# Fitting a nanobody to a Roadblock/LC7 domain

A surface that mixes hydrophobic side chains, charges and exposed backbone poses a chemical problem: a binder must cover the greasy parts without stranding polar groups away from water. The target here, a bacterial Roadblock/LC7 domain-containing protein, presents such a surface.

Target sequence: MSTAVSPDGARSAVEKLRDICADLRSCAIVGADGEVLAMSSENGWGAPVEQLWRAADEAGGGEVLQVHVATGGGELFAARSHEGGATAVATTNRFALASLMFCDLRAVLRDLELVAGPAPEGGDR

Starting nanobody: QVQLQESGGGLVQAGGSLRLSCAASGSDDEFFIMGWYRQAPGKQREFVAISLVVITDYAGSVKGRFTISRDNAKNTVYLQMNSLEPEDTAVYYCNVFDDIDTYWGQGTQVTVSA

Predicted starting complex, target first:
Amino acid sequence: MSTAVSPDGARSAVEKLRDICADLRSCAIVGADGEVLAMSSENGWGAPVEQLWRAADEAGGGEVLQVHVATGGGELFAARSHEGGATAVATTNRFALASLMFCDLRAVLRDLELVAGPAPEGGDR
Amino acid sequence: QVQLQESGGGLVQAGGSLRLSCAASGSDDEFFIMGWYRQAPGKQREFVAISLVVITDYAGSVKGRFTISRDNAKNTVYLQMNSLEPEDTAVYYCNVFDDIDTYWGQGTQVTVSA
């Protein structure tokens, strides 16, 4: 996929997740190369996301599109539309409903893909 | 605020071993992700190893030689580095993610002589 996710679109996705996810602690939109495009906190998510997908792909024996990690302290959800796509990631309080969380994450990813602009090619963008 | 202290670096001959430690202080939180990165002079920081609960992953160049482990009771992550090679020479940084923020250590120097 060569479509670039816009920083404004990523910020809107973070704001939407904060509005609709009741148990949300943090969230971020991360680009294909690990760049954090928007986040709900001041520290970045980029490096952990790239390694998370690599570990998940190896464990699953193929392309993994979503991950859910539940611990005693909280839960982490990550989704992407395809290998090499942007990631929507969130952390929540314990006992968040995984199907609802992934529905929300995939909704913002779909919105991002609908509003994404073409990749810059040296224009005046 | 969370503070990370790496230790265990130093000078070692090729083929030797070192064990790095990174202790977190200033927080009573668990960490979802703990990992190690390194930066050699004149190069960009690169991934070495990551621990996500029970799942671990390694950079290809260190797989089979390095082992990441963690002690959640001590909020400490370790990197056991065996069969060291001169190209492993770098400043090693620990990295942890709780459930809101990512934190980085100050780094510990590892130097591997031929």

All structures and binding effects described here are computed predictions, not experimental results. Residues are numbered sequentially along each chain, without an antibody numbering scheme, and belong to the nanobody unless marked as the target's. Each variant is compared with the parent sequence, the best design up to that point.

## CDR3 and CDR1 at the target's strands

What does D99P do in CDR3?

D99P is predicted to be beneficial and is kept. The starting nanobody cannot be placed reliably on the target, whereas P99 rests against target R25 and makes backbone hydrogen bonds to target S26 and T91. Proline may hold the loop in a shape that suits these strands.

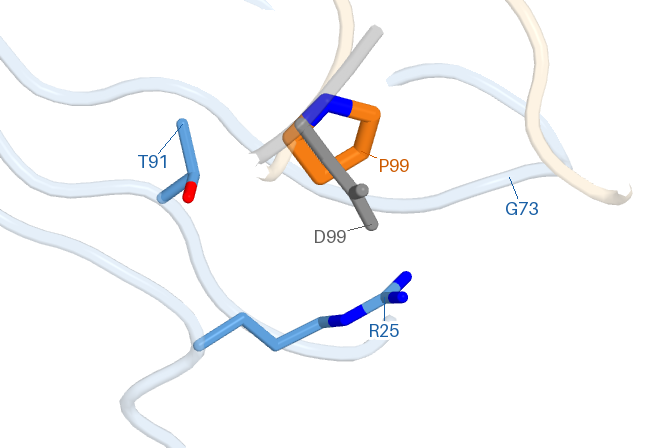
D99P beside target R25, G73 and T91, with the old side chain gray, the new one orange and target residues blue. The close-ups each come from a single predicted structure, whose polar contacts are dashed; only those that persist from model to model count as bonds in the text.

How does F31P fare in CDR1?

It ranks higher and joins the parent sequence. F31 has no consistent target contact, and P31 only grazes target T71. However, E30 gains packing on target T71, F32 on target V69, and framework Y37 on target A47, suggesting an indirect benefit through loop shape.

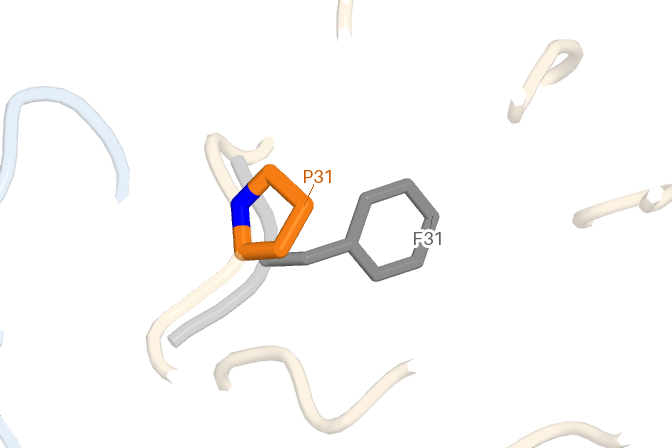
F31P, with no target residue near enough to be drawn.

What happens when F32Y, D57G and D101I change all three CDRs?

The variant ranks far lower and is dropped. In the parent sequence, F32 nestles among target V69, T71, G74, E75, L76 and T91, D57 forms a salt bridge with target R54, and D101 hydrogen-bonds to target S41 and N43. The variant has no reliable placement, and no single mutation can be blamed.

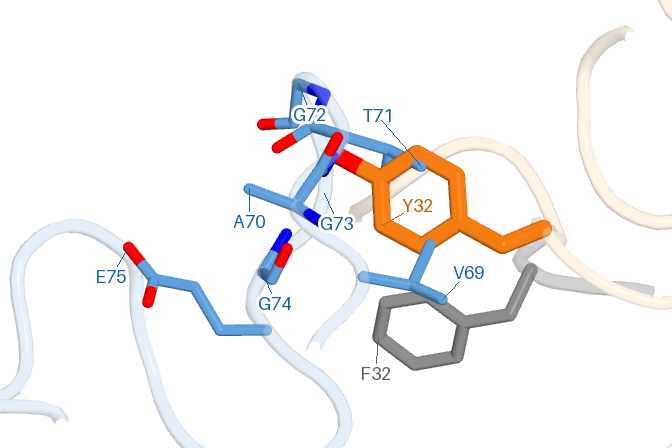
F32Y, overlaid on the parent sequence's pose, beside target V69, T71, G74 and E75.

## The helical face and its neighboring strands

How does L52E affect CDR2?

Predicted affinity falls, so leucine stays. The nanobody's L52 packs against the target's own L52, while glutamate lies against target V69 instead. A carboxylate probably pays a price for shedding water among these hydrophobic groups.

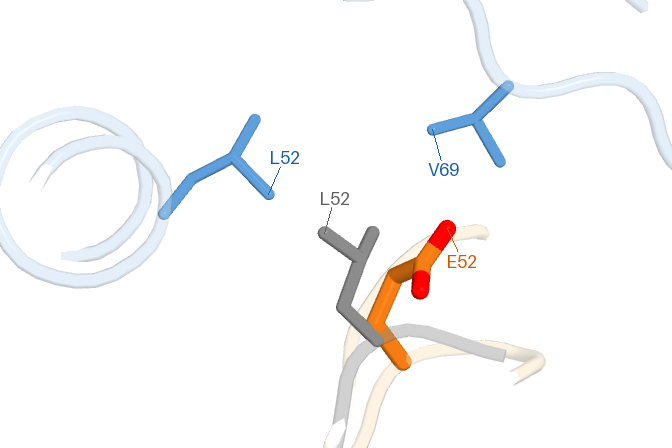
The nanobody's L52E beside target L52 and V69.

What follows from adding a hydroxyl to CDR3 with F97Y?

F97Y is predicted to be deleterious and is discarded. F97 contacts target W45, P48, L76 and T91. Tyrosine shifts toward target G46, A47 and P48, hydrogen-bonding to the G46 backbone, while Y37 and P99 lose some packing. The new bond apparently cannot repay the lost hydrophobic contact.

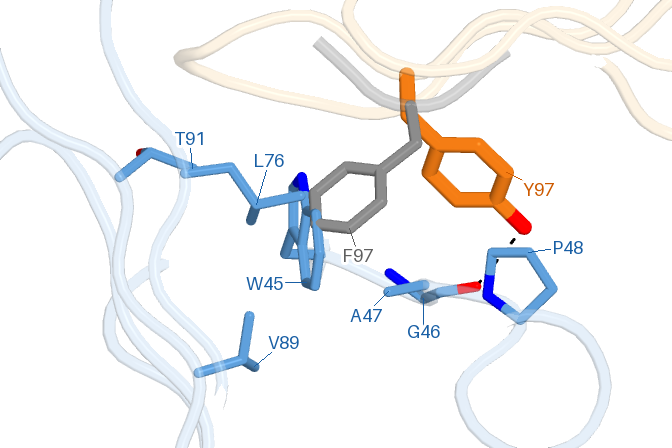
F97Y among target W45, G46, A47, P48, L76 and T91.

What comes of shortening a CDR1 acid with E30D?

This variant is predicted to bind worse, and E30 remains. Both acids make hydrogen bonds with target T71 and G72, but only glutamate also packs on T71. Its extra methylene may matter, although Y37 also loses contact with target A47.

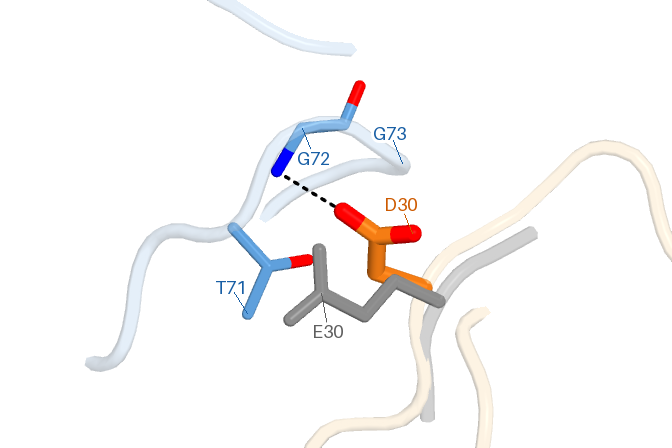
E30D beside target T71, G72 and G73.

Where does D57Q, in CDR2, rank?

It ranks about level with the parent sequence and is not adopted. Glutamine trades the salt bridge to target R54 for packing and still touches target A55, while T102 gains contact with target W45. That salt bridge appears replaceable.

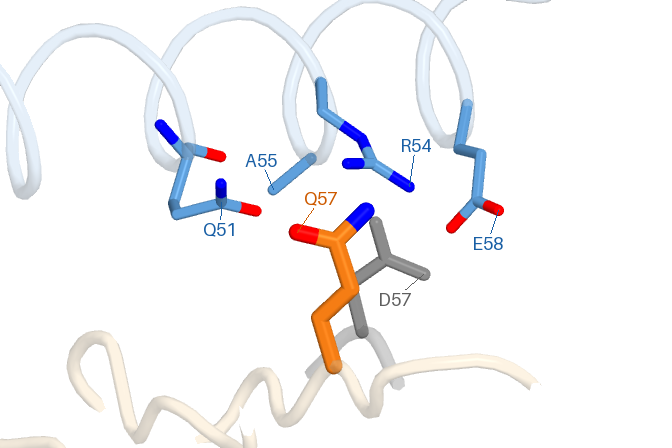
D57Q near target Q51, R54, A55 and E58.

What do D57S in CDR2 and I100D in CDR3 do together?

Predicted affinity rises, and both are carried forward. S57 gives up the bridge to target R54, stays against target A55 and hydrogen-bonds to target E58. D100 forms a salt bridge with target R25, where isoleucine only packed. Elsewhere, T102 reaches target W45, and L52 leaves target L52. Either new polar pairing could explain the gain.

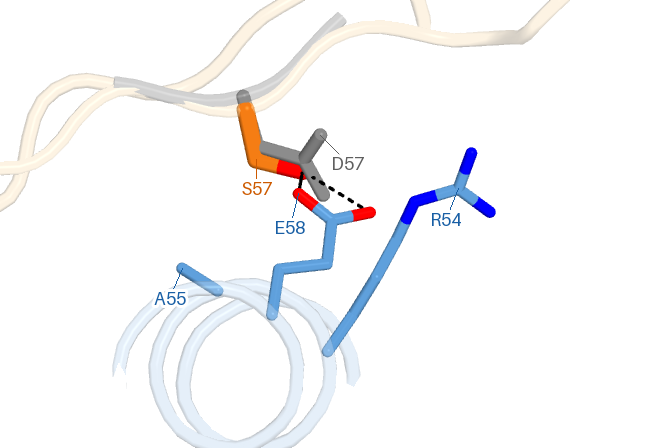
D57S beside target R54, A55 and E58.

What is the effect of pairing F32S with F97W?

The pair is predicted to be strongly deleterious and is rejected. S32 hydrogen-bonds to target T71 but loses the phenyl ring's broad packing. W97 keeps target W45, P48 and L76, exchanging target T91 for V49. D29 also loses its salt bridge, and I33 its helix contacts. The vacated space at position 32 is a plausible cause, though tryptophan may contribute.

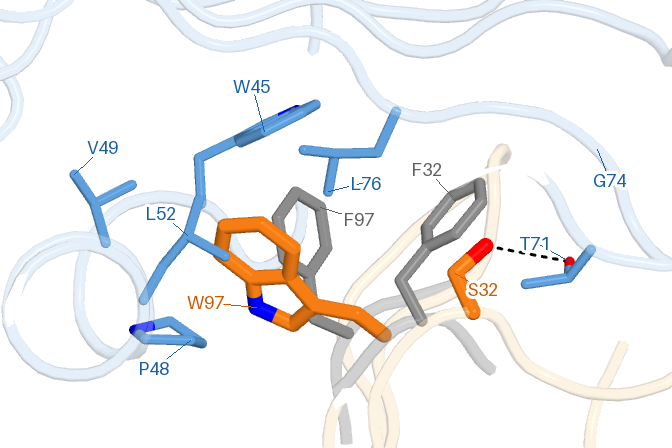
F32S and F97W with target W45, P48, V49, T71 and L76.

## Around the edges of the interface

How do D29T in CDR1 and V53G in CDR2 fare?

Together they rank lower, and neither is kept. T29 rests on target G73 in place of a salt bridge to target R25, while G53 loses valine's faint contact with target V69 and T71. Losing the charge pair may hurt, as may glycine's flexibility.

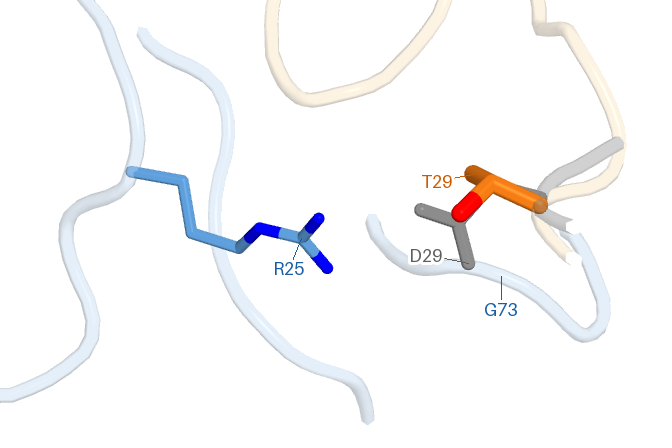
D29T near target R25 and G73.

What does swapping a hydroxyl for a methyl, T102V, do in CDR3?

T102V is predicted to be neutral, so the parent sequence stands. Threonine packs on target W45; valine adds target G44 and P48, plus a backbone hydrogen bond to target N43. Losses elsewhere may offset this, since I33 and F97 leave target P48 and I55 leaves target A59.

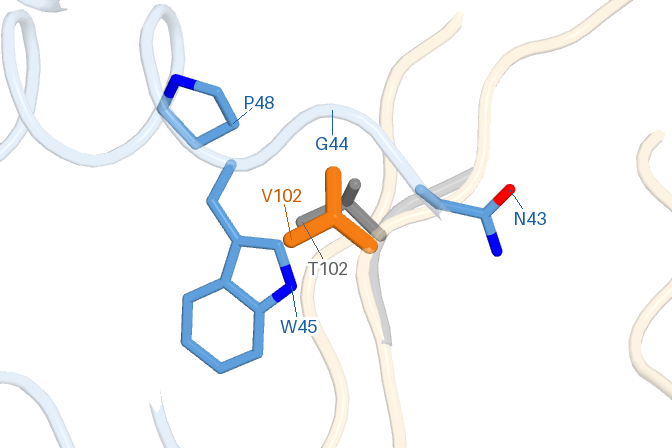
T102V beside target N43, G44, W45 and P48.

What happens when D98N removes a CDR3 charge?

Predicted affinity is essentially unchanged, and D98 stays. Aspartate only brushes target T91, and asparagine has no lasting contact. Other contacts shift in both directions, but this charge seems to contribute little.

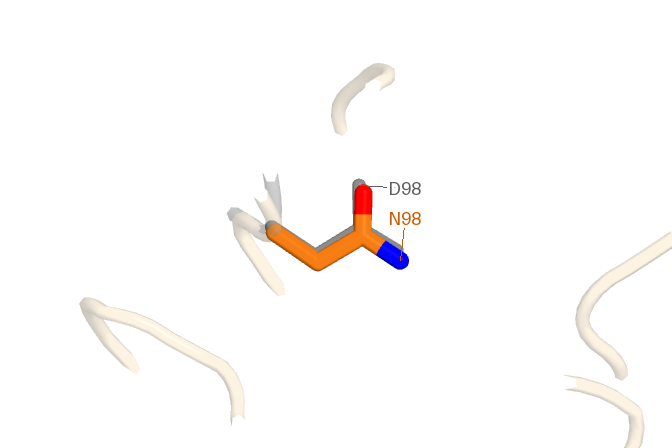
D98N, with no target residue within drawing range.

## Across the strand and helix surfaces

What does F32Y do on its own?

Predicted affinity falls sharply, so F32 is retained. Tyrosine touches the same target residues and adds a hydrogen bond to the target E75 backbone, so its own contacts do not explain the result. However, E30 loses its hold on target T71, and L52 on target V69. Accommodating the hydroxyl may displace these neighbors.

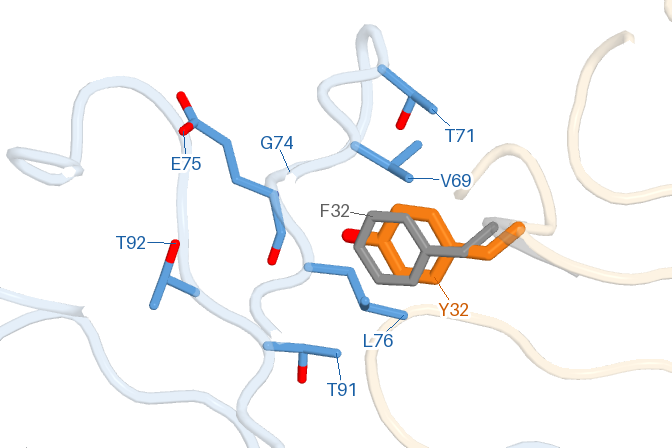
F32Y among target V69, T71, G74, E75, L76 and T91.

How does a variant with I50Y, I55T and D100T compare?

It is predicted to bind worse and is set aside. In CDR2, Y50 keeps isoleucine's contact with target Q51 and adds a hydrogen bond to its backbone, but T55 loses target A55 and A59. T100 merely skims target R25, where aspartate made a salt bridge. Lost helix packing and lost charge pairing are both plausible causes.

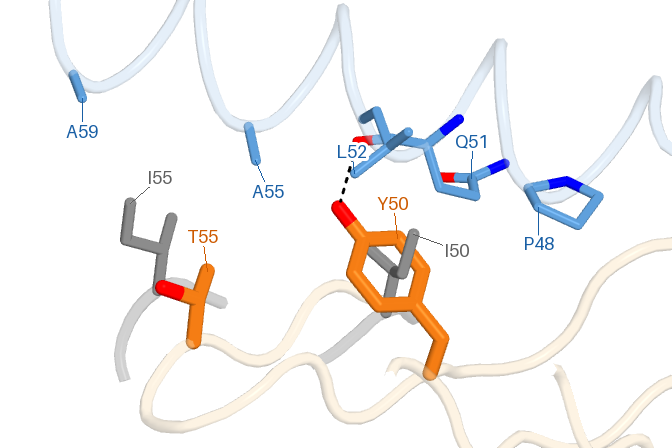
I50Y and I55T near target P48, Q51, L52, A55 and A59.

What is the outcome of F32M?

F32M ranks far lower and is not kept. Of the ring's partners, methionine retains only target E75 and L76, and E30 again loses target T71. Hydrophobicity alone seems insufficient here; the flat shape of phenylalanine probably matters.

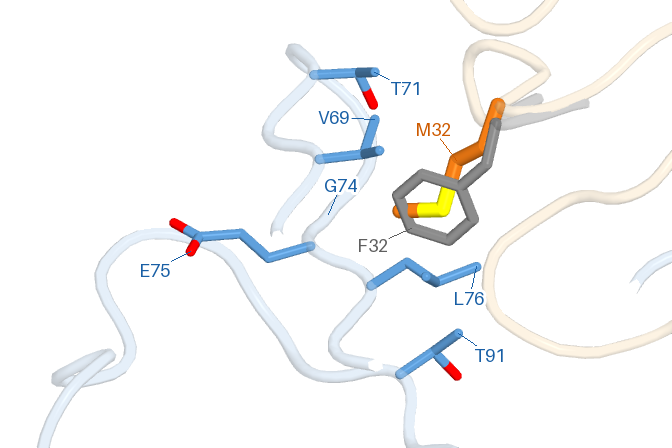
F32M among target V69, T71, G74, E75, L76 and T91.

What results from combining L52V, F97L and T102V?

The combination is predicted to bind better, and all three are kept. V52 packs on target L52, whereas the parent sequence's leucine now lies on target V69. L97 retains target W45, P48 and L76 but releases target T91. V102 again extends from target W45 to target N43, G44 and P48. Because T102V alone is predicted to be neutral, the gain probably needs at least one of the other mutations. Perhaps the smaller L97 lets both CDR3 residues share target P48.

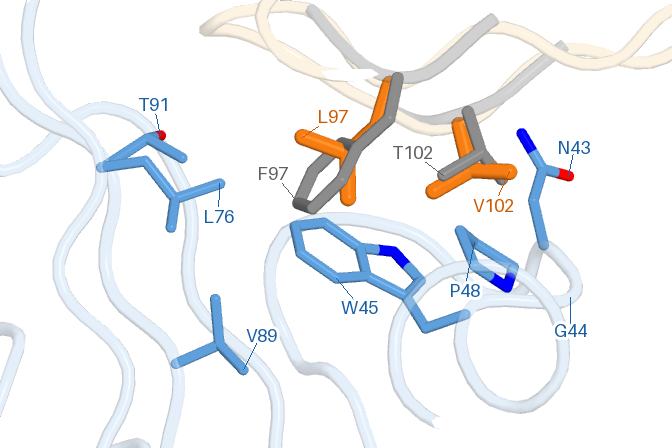
F97L and T102V with target N43, G44, W45, P48 and L76.

## The whole interface

This last variant is the best overall, carrying F31P, L52V, D57S, F97L, D99P, I100D and T102V. It ranks far higher than the start, and its interface is modelled with confidence.

Final nanobody: QVQLQESGGGLVQAGGSLRLSCAASGSDDEPFIMGWYRQAPGKQREFVAISVVVITSYAGSVKGRFTISRDNAKNTVYLQMNSLEPEDTAVYYCNVLDPDDVYWGQGTQVTVSA

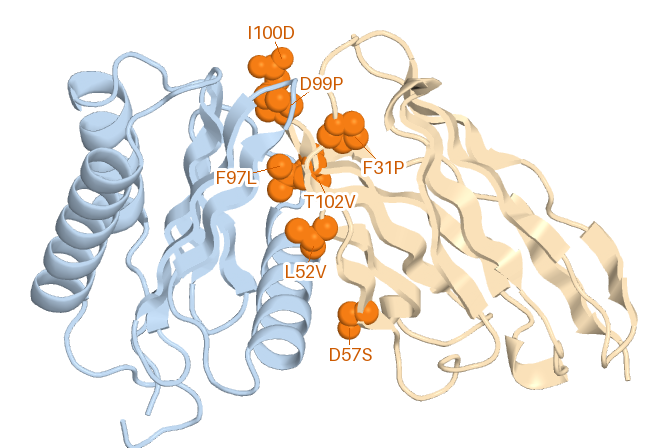
The final complex, with the target pale blue, the nanobody pale orange and side chains that differ from the start as orange spheres.

The predictions favor a closely fitted hydrophobic center. Phenylalanine at position 32 covers the target's strands around V69, T71 and L76. Aliphatic residues at 97 and 102 meet target W45 and P48, while I33 and V52 meet target L52. Framework Y37, F47 and W104 extend the contact along the helix.

Around that center, they favor prolines at 31 and 99, glutamate at 30 against target T71, and acids at 29 and 100 beside target R25, although those two acids are tested only alongside other mutations. Polar S57 and D101 supply hydrogen bonds, and a charge appears optional at 57 and 98.

The predictions disfavor replacing F32, shortening E30, placing an acid at 52 or putting tyrosine at 97. On this target, an added hydrogen bond is not expected to compensate for disturbed packing.